# Side-chain swaps in a minibinder against a winged helix protein

A phenylalanine on a helix stands out in the binding site of this bacterial winged helix DNA-binding domain-containing protein, its ring set among leucines, small polar residues and charged side chains. All structures and outcomes described here were computed, and none was measured in an experiment.

Target sequence: MEINTIPEAFQTKLRLAVLSALLTGTKSFKELKTITSATDGNLGIQLNKLSEMEYLTIEKAFVNNKPQTTYTLTEFGRKQFKEYVELLESLLSSSE

Starting 79-residue minibinder: QSEKEREEERAEIMYFVERLEKLAERIEELLEKKVEDKKLKQFLEEQKDRLKTALKVLRDFLDEEAEKKKKKKKKKKKQ

Modelled complex:
Amino acid sequence: MEINTIPEAFQTKLRLAVLSALLTGTKSFKELKTITSATDGNLGIQLNKLSEMEYLTIEKAFVNNKPQTTYTLTEFGRKQFKEYVELLESLLSSSE
Amino acid sequence: QSEKEREEERAEIMYFVERLEKLAERIEELLEKKVEDKKLKQFLEEQKDRLKTALKVLRDFLDEEAEKKKKKKKKKKKQ
């Protein structure tokens, strides 16, 4: 019954990989591509969807006079990641 | 960012890794018990696969941080 309560943001490997990477700090698009091994197109789509869900913010900045897009996990995203872990712990420990 | 804040951040990631590892082990135990409900079995297999993906990302981060710490210690000893 409770199987369908996992938030959409955690329902694919790529989304979970992105969220996990952002737990460790702000990342550029290139860094996320390296970490996730995703294609540019798919990674871009998922980052935009996660931003629309308010799990991450997108910031354009200049580093050494070069524009870079960076991605940062929001407080909501961090809280939801913690709750995702708690949900799984609750679901799986009750099945003993 | 202070050294204390970096240690606290790394400790939080290690705690996530420990919890995710225990979840993955628990899922494997459940799958060994012959899950007859196809939806439940698919759910467990999907969660295990996703958890392994997250673990790889977080473990790689921790390994890189540990390697940086070793290089930093070698510099201090030589000075």
């Amino acid at each position: 019954m409770e199987i369908n309560t996992i938030p959409e943001a955690f329902q694919t490997k790529l989304r979970l990989a992105v969220l996990s990477a952002l737990l460790t700090g702000t990342k550029s698009f290139k860094e996320l591509k390296t970490i996730t091994s995703a294609t540019d197109g798919n990674l871009g789509i998922q980052l935009n969807k996660l931003s629309e869900m308010e799990y991450l913010t997108i910031e354009k900045a200049f580093v050494n006079n070069k524009p870079q897009t960076t991605y940062t996990l929001t407080e909501f995203g961090r809280k939801q990641f913690k709750e995702y872990v708690e949900l799984l712990e609750s679901l799986l420990s009750s099945s003993e | 960012q202070s050294e204390k804040e970096r240690e606290e951040e790394r400790a939080e990631i290690m705690y996530f890794v420990e919890r995710l590892e225990k979840l993955a082990e628990r899922i494997e135990e459940l799958l060994e018990k012959k899950v007859e409900d196809k939806k439940l079995k698919q759910f467990l297999e999907e969660q295990k696969d996703r958890l392994k993906t997250a673990l790889k990302v977080l473990r790689d981060f921790l390994d890189e941080e540990a390697e940086k710490k070793k290089k930093k210690k070698k510099k201090k000893k030589k000075q």

The binder began with two helices against the target. On helix 1, Phe16 lay against target Leu23, Phe81, Lys82 and Val85, flanked by salt bridges from Glu12 and Arg19. On helix 2, Arg50 met the target's Gln11 loop, and Val57 nestled among target Ala17, Ser20, Ala21 and Ile35. This design was the first running best.

## Trial 1: F16W, L44Q, R50E, A54V

Predicted binding was reduced. Binder Glu50 touched target Leu16 but gave up arginine's hydrogen bond to the Gln11 backbone. Binder Trp16 lost target Leu23, Val54 added target Phe81, and Gln44 stayed marginal. Losing the loop contact may have mattered, though no swap was tested alone.

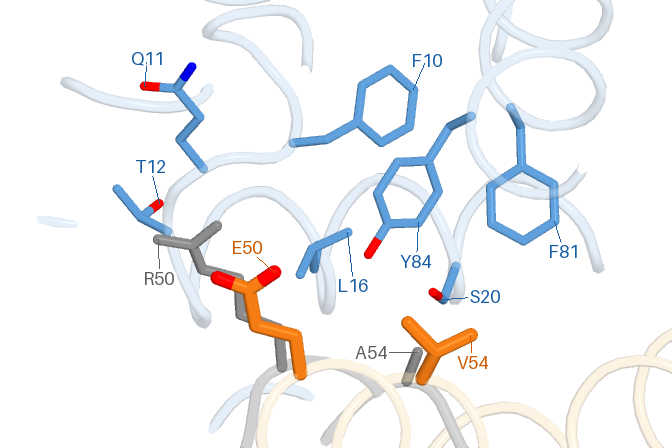
R50E and A54V, with old side chains in gray, new ones in orange, and target residues including Gln11, Leu16 and Phe81 in blue. Each close-up shows one of several predicted models, with close polar atoms joined by dashes; a bond that most other predictions lack is treated as absent in the text.

## Trial 2: R19Q, R26M, L51P, L58F

The predicted effect was negative. Binder Phe58 spread from target Ser20 onto Leu23, Thr24 and Phe81, but the other swaps each removed something: R19Q the salt bridge to target Glu89, R26M the hydrogen bond to the Leu92 backbone, and L51P the contact with Leu88. Proline may also have distorted helix 2.

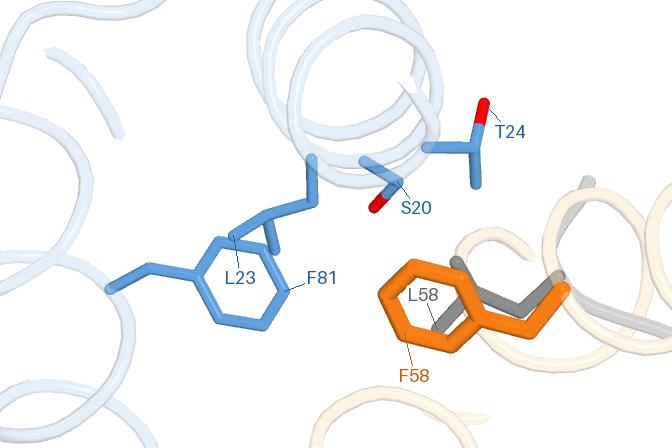
L58F beside target Ser20, Leu23, Thr24 and Phe81.

## Trial 3: R19K, V57A, F61M

These swaps were expected to reduce affinity sharply. Binder Ala57 only grazed target Ala17 and Ile35, where valine had fitted closely. Binder Lys19 kept the bridge to target Glu89, and Met61 added target Ala21 and Ile35. An underfilled hydrophobic patch at position 57 was a plausible cause.

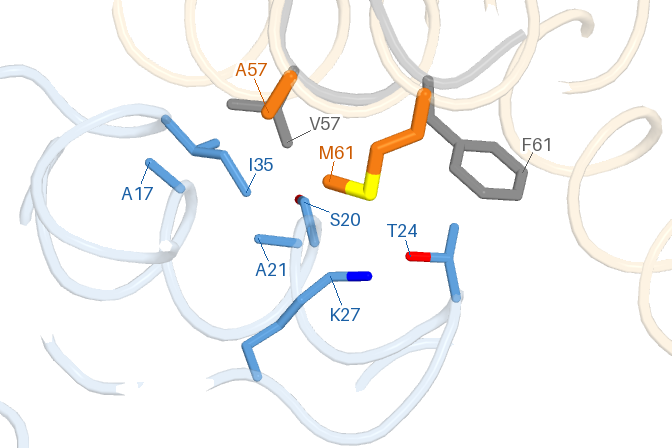
V57A and F61M near target Ala17, Ala21, Thr24 and Ile35.

## Trial 4: E29R, L40V, V57I, F61Y

Predicted binding was essentially unchanged, and the swaps were not kept. Binder Ile57 and Tyr61 met the same target residues as their predecessors, as suits conservative changes. Binder Val40 picked up target Met1, while Arg29 found no lasting partner.

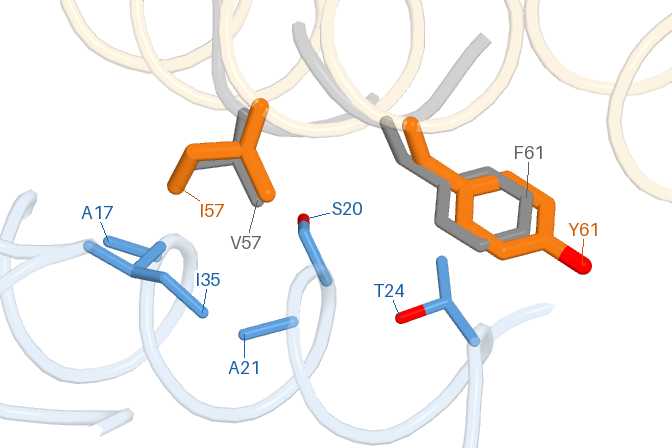
V57I and F61Y with target Ala17, Ser20, Ala21, Thr24 and Ile35.

## Trial 5: L44I, L51A, A54V

This set was predicted to be deleterious. Shortening binder Leu51 removed its contact with target Leu88. Binder Val54 again reached target Phe81, and Ile44 only brushed target Leu92. Either lost hydrophobic packing at 51 or crowding at 54 could have been responsible.

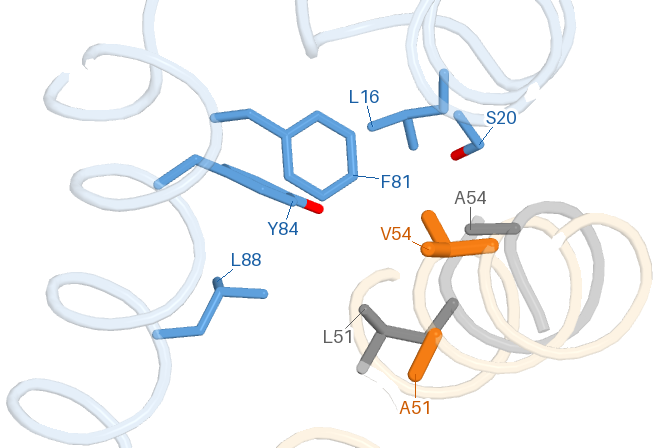
A54V and L51A near target Leu16, Phe81 and Leu88.

## Trial 6: L23Y, L30F, L51F

Predicted binding was greatly reduced. Binder Tyr23 left target Leu88 for Val85 and Leu92, and hydrogen-bonded to Glu89. Binder Phe30 settled against target Leu92 and Ser95, and Phe51 added target Tyr84. These contacts did not explain the drop, although three rings may have fitted poorly where leucines had sat.

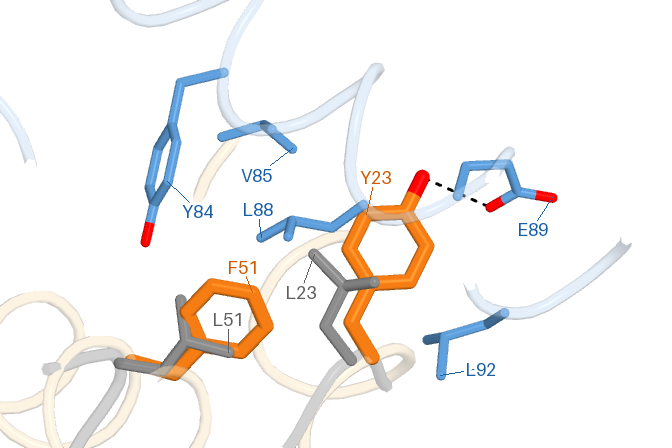
L23Y and L51F with target Tyr84, Val85, Leu88, Glu89 and Leu92.

## Trial 7: F16L, R50Y, F61T

The combination was predicted to be about neutral, so the start remained the running best. Binder Leu16 lost target Leu23 and Phe81. Binder Tyr50 preserved the hydrogen bond to the target's Gln11 backbone, and Thr61 gained one to target Thr24. Gains and losses may have cancelled.

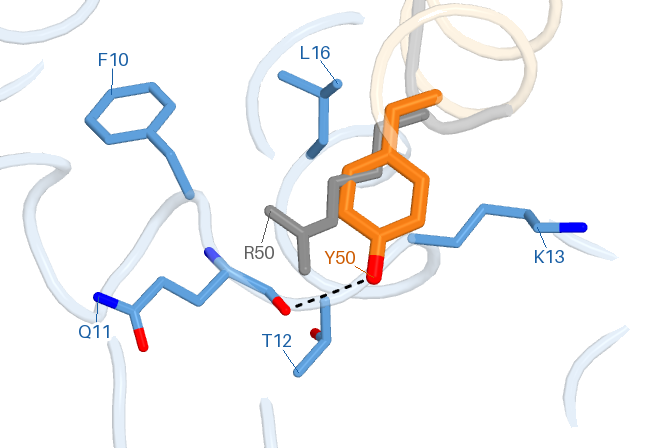
R50Y beside target Gln11, Thr12, Lys13 and Leu16.

## Trial 8: R26W, F43V, D49Q, A54T

The predicted effect was strongly negative. Binder Trp26 traded the bond to the target's Leu92 backbone for one to Glu96, and Thr54 moved from target Leu16 to Ser20 and Phe81. F43V abandoned target Ile3 and Ile6, and D49Q broke the bridge to Lys13. The new contacts apparently did not compensate.

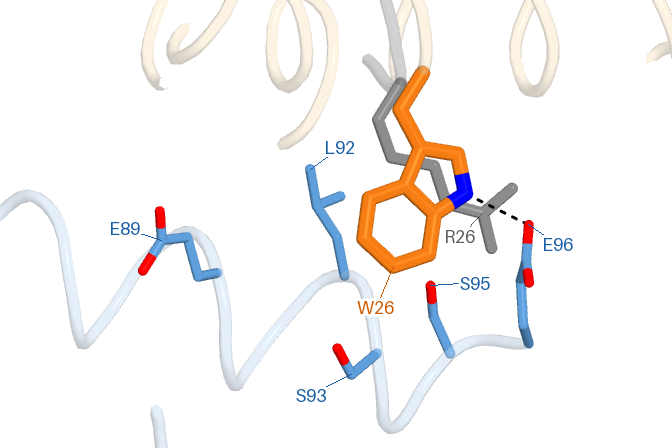
R26W near target Leu92, Ser93 and Glu96.

## Trial 9: I13W, F16L, A54D

These swaps were predicted to be highly deleterious. The binder could not be placed reliably, so no new contacts could be read. F16L had appeared in a neutral set, which cast suspicion on the bulk of binder Trp13, or on Asp54 bringing charge where alanine had faced hydrophobic target Leu16.

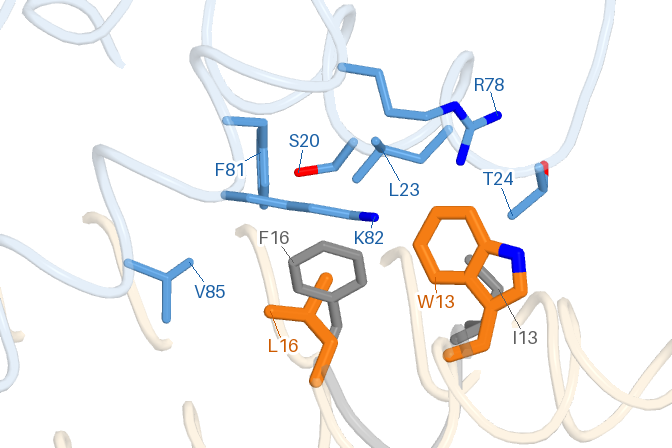
F16L and I13W with target Leu23, Thr24, Phe81 and Val85.

## Trial 10: I13H, R50S, L58M, F61S

A large reduction in binding was predicted. Binder His13 and Met58 retained the old partners, but Ser50 lost the hydrogen bond and packing at the target's Gln11 loop, and Ser61 merely skimmed target Thr24. The serines probably offered too little surface.

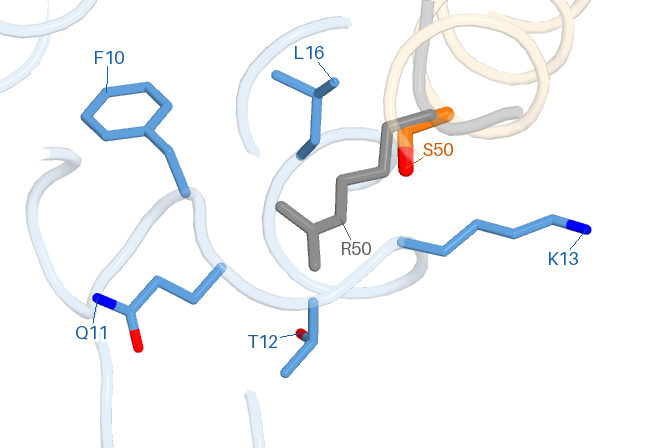
R50S near target Gln11, Thr12, Lys13 and Leu16.

## Trial 11: F16Y, L20F, V57I, L58F

Predicted binding was improved, and all four swaps entered the running best. Binder Phe20 covered target Phe81 and Val85, where leucine had hardly made contact, and Phe58 extended beyond target Ser20 to Leu23 and Phe81. Binder Tyr16 lost target Lys82 but kept its other partners, and Ile57 held valine's patch.

Three binder rings now met target Phe81, plausibly burying more nonpolar surface. L58F had also featured in trial 2, a reminder that a swap cannot be judged apart from its companions.

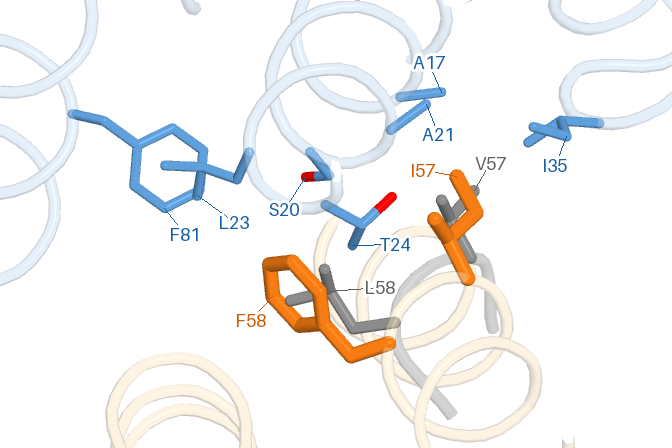
V57I and L58F with target Ala17, Ser20, Leu23, Ile35 and Phe81.

## Trial 12: E9R, Q47E, R50K

This set was expected to enhance affinity and was carried forward. Binder Glu47 hydrogen-bonded to target Tyr84 and rested on Leu88, both only grazed by glutamine; a carboxylate is a good acceptor for a tyrosine hydroxyl. Binder Lys50 kept a backbone hydrogen bond to target Phe10, lost the one to Gln11 and added Leu16. Binder Arg9 reached target Thr24, although close to the like charge of Arg78. No single swap could be credited.

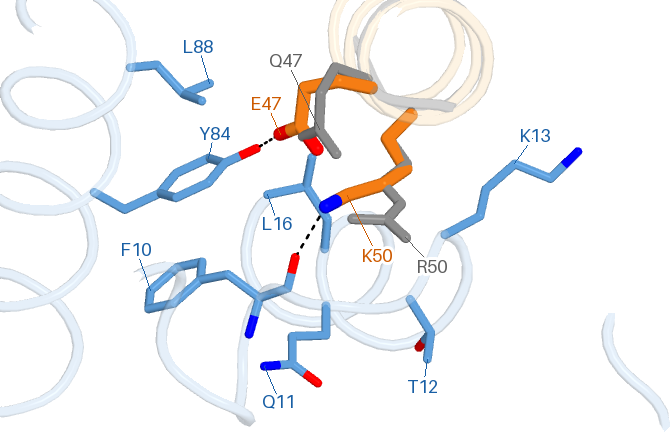
R50K and Q47E with target Phe10, Gln11, Leu16, Tyr84 and Leu88.

## Trial 13: K22A, R26K, L30M, F61Y

The predicted effect was negligible, and the running best stood. Binder Lys26 exchanged the hydrogen bond to target Leu92 for a salt bridge with Glu96, perhaps an even trade. Binder Met30 shifted from target Ser95 to Leu92, Tyr61 stayed on target Thr24, and Ala22 remained outside the interface.

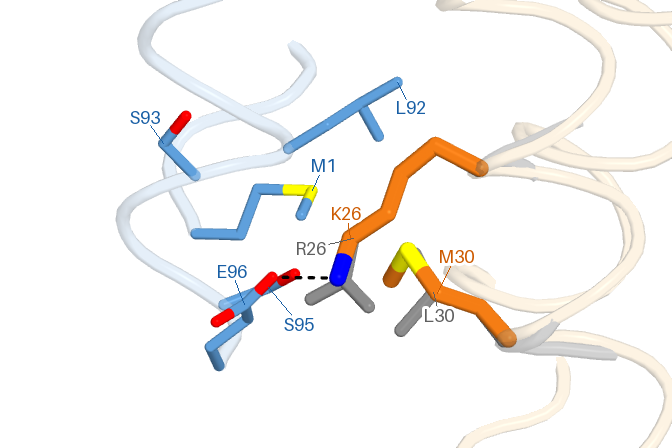
R26K and L30M near target Leu92, Ser95 and Glu96.

## Trial 14: L23I, R26K, T53N

Predicted binding was about the same, so nothing was adopted. Binder Ile23 kept target Leu88 and Glu89 and added Leu92, suggesting that another aliphatic chain of leucine's size fitted. Binder Lys26 again paired with target Glu96, and Asn53 maintained the contact with target Lys13.

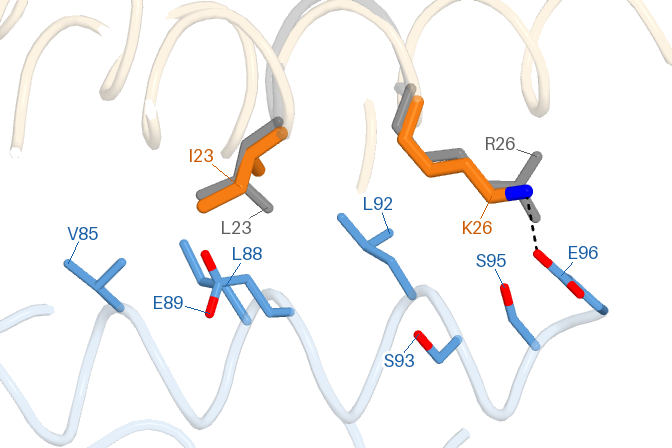
L23I and R26K beside target Leu88, Glu89, Leu92 and Glu96.

## Trial 15: R19H, E47W, F61L

Affinity was expected to fall steeply. Binder Trp47 touched target Phe10, Leu16, Tyr84 and Leu88 but lost the Tyr84 hydrogen bond, while binder Leu51 came off Leu88. R19H reduced the salt bridge with target Glu89 to a hydrogen bond, and F61L kept the Thr24 contact. Added bulk seemingly could not replace the polar pairings.

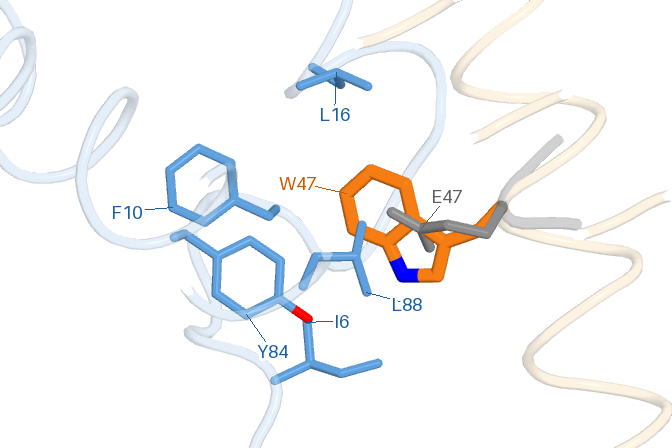
E47W among target Phe10, Leu16, Tyr84 and Leu88.

## Trial 16: R26K, D49S, F61Y

These swaps were predicted to be roughly neutral and were set aside. Binder Ser49 replaced the salt bridge to target Lys13 with a hydrogen bond, so a charge there seemed dispensable in this combination. Binder Lys26 bridged to target Glu96, and Tyr61 still lay on target Thr24.

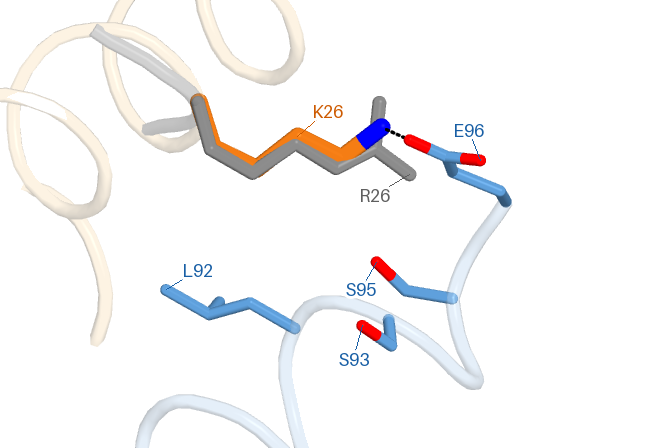
R26K with target Leu92, Ser93, Ser95 and Glu96.

## Trial 17: L23F, E47Y, D49Y, F58Y

The predicted effect was large and negative. Binder Tyr58 hydrogen-bonded to target Ser20 but lost Thr24 and Phe81, and Tyr49 forfeited the bridge to target Lys13. Binder Phe23 added target Val85 and Leu92, and Tyr47 still bonded to target Tyr84. Disturbed packing around Phe81, or crowding by the new rings, may have contributed.

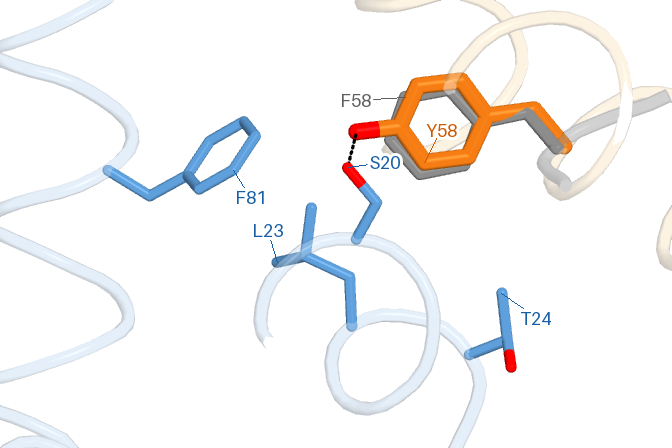
F58Y beside target Ser20, Leu23, Thr24 and Phe81.

## Trial 18: R26K, L30M, T53N

Predicted binding was effectively unchanged, leaving the running best in place. Binder Lys26 and Met30 both leaned on target Leu92, and Asn53 stayed against target Lys13. Lys26 had neither arginine's backbone hydrogen bond nor a salt bridge, suggesting that polar pairing there mattered little.

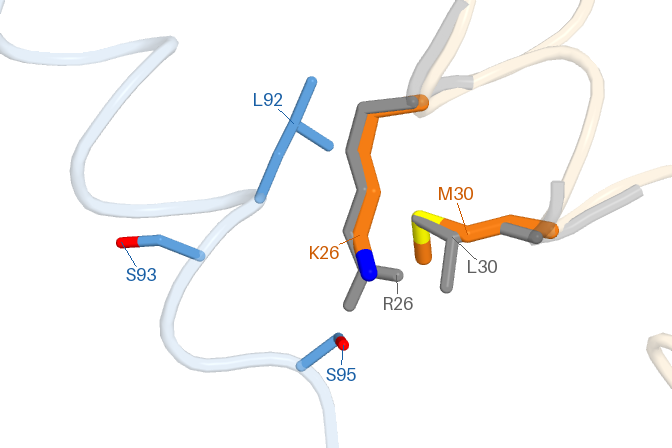
R26K and L30M near target Leu92, Ser93 and Ser95.

## The resulting design

The overall best came from trial 12. It carried E9R, F16Y, L20F, Q47E, R50K, V57I and L58F, with a confidently modelled interface and improved predicted binding over the start.

Final sequence: QSEKEREERRAEIMYYVERFEKLAERIEELLEKKVEDKKLKQFLEEEKDKLKTALKIFRDFLDEEAEKKKKKKKKKKKQ

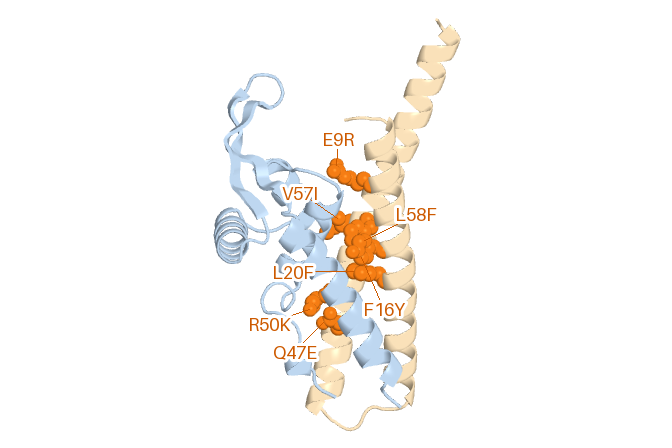
The whole complex, with the target in pale blue, the binder in pale orange and side chains that differ from the start as orange spheres.

## What this target wants from a binder

Because swaps always came in groups, these preferences were inferred. The predictions favored a hydrophobic center, with binder Tyr16, Phe20 and Phe58 around target Phe81, and isoleucine or valine at binder position 57 against target Ala17, Ala21 and Ile35. Target Leu88 was best served by leucine at binder position 51 and leucine or isoleucine at 23.

Around that center, they favored binder Arg19 paired with target Glu89, binder Glu47 bonded to target Tyr84, and a long hydrogen-bond donor at binder position 50 reaching the target's Phe10–Gln11 backbone. Binder positions 26, 30, 49, 53 and 61 tolerated some modest changes.

The binder features to avoid, seen only in sets with reduced predicted binding, were rings at 23 or 47, anything larger than alanine at 54, alanine at 57, serine or glutamate at 50, tyrosine at 58, and replacement of Ile13, Arg19, Phe43 or Leu51.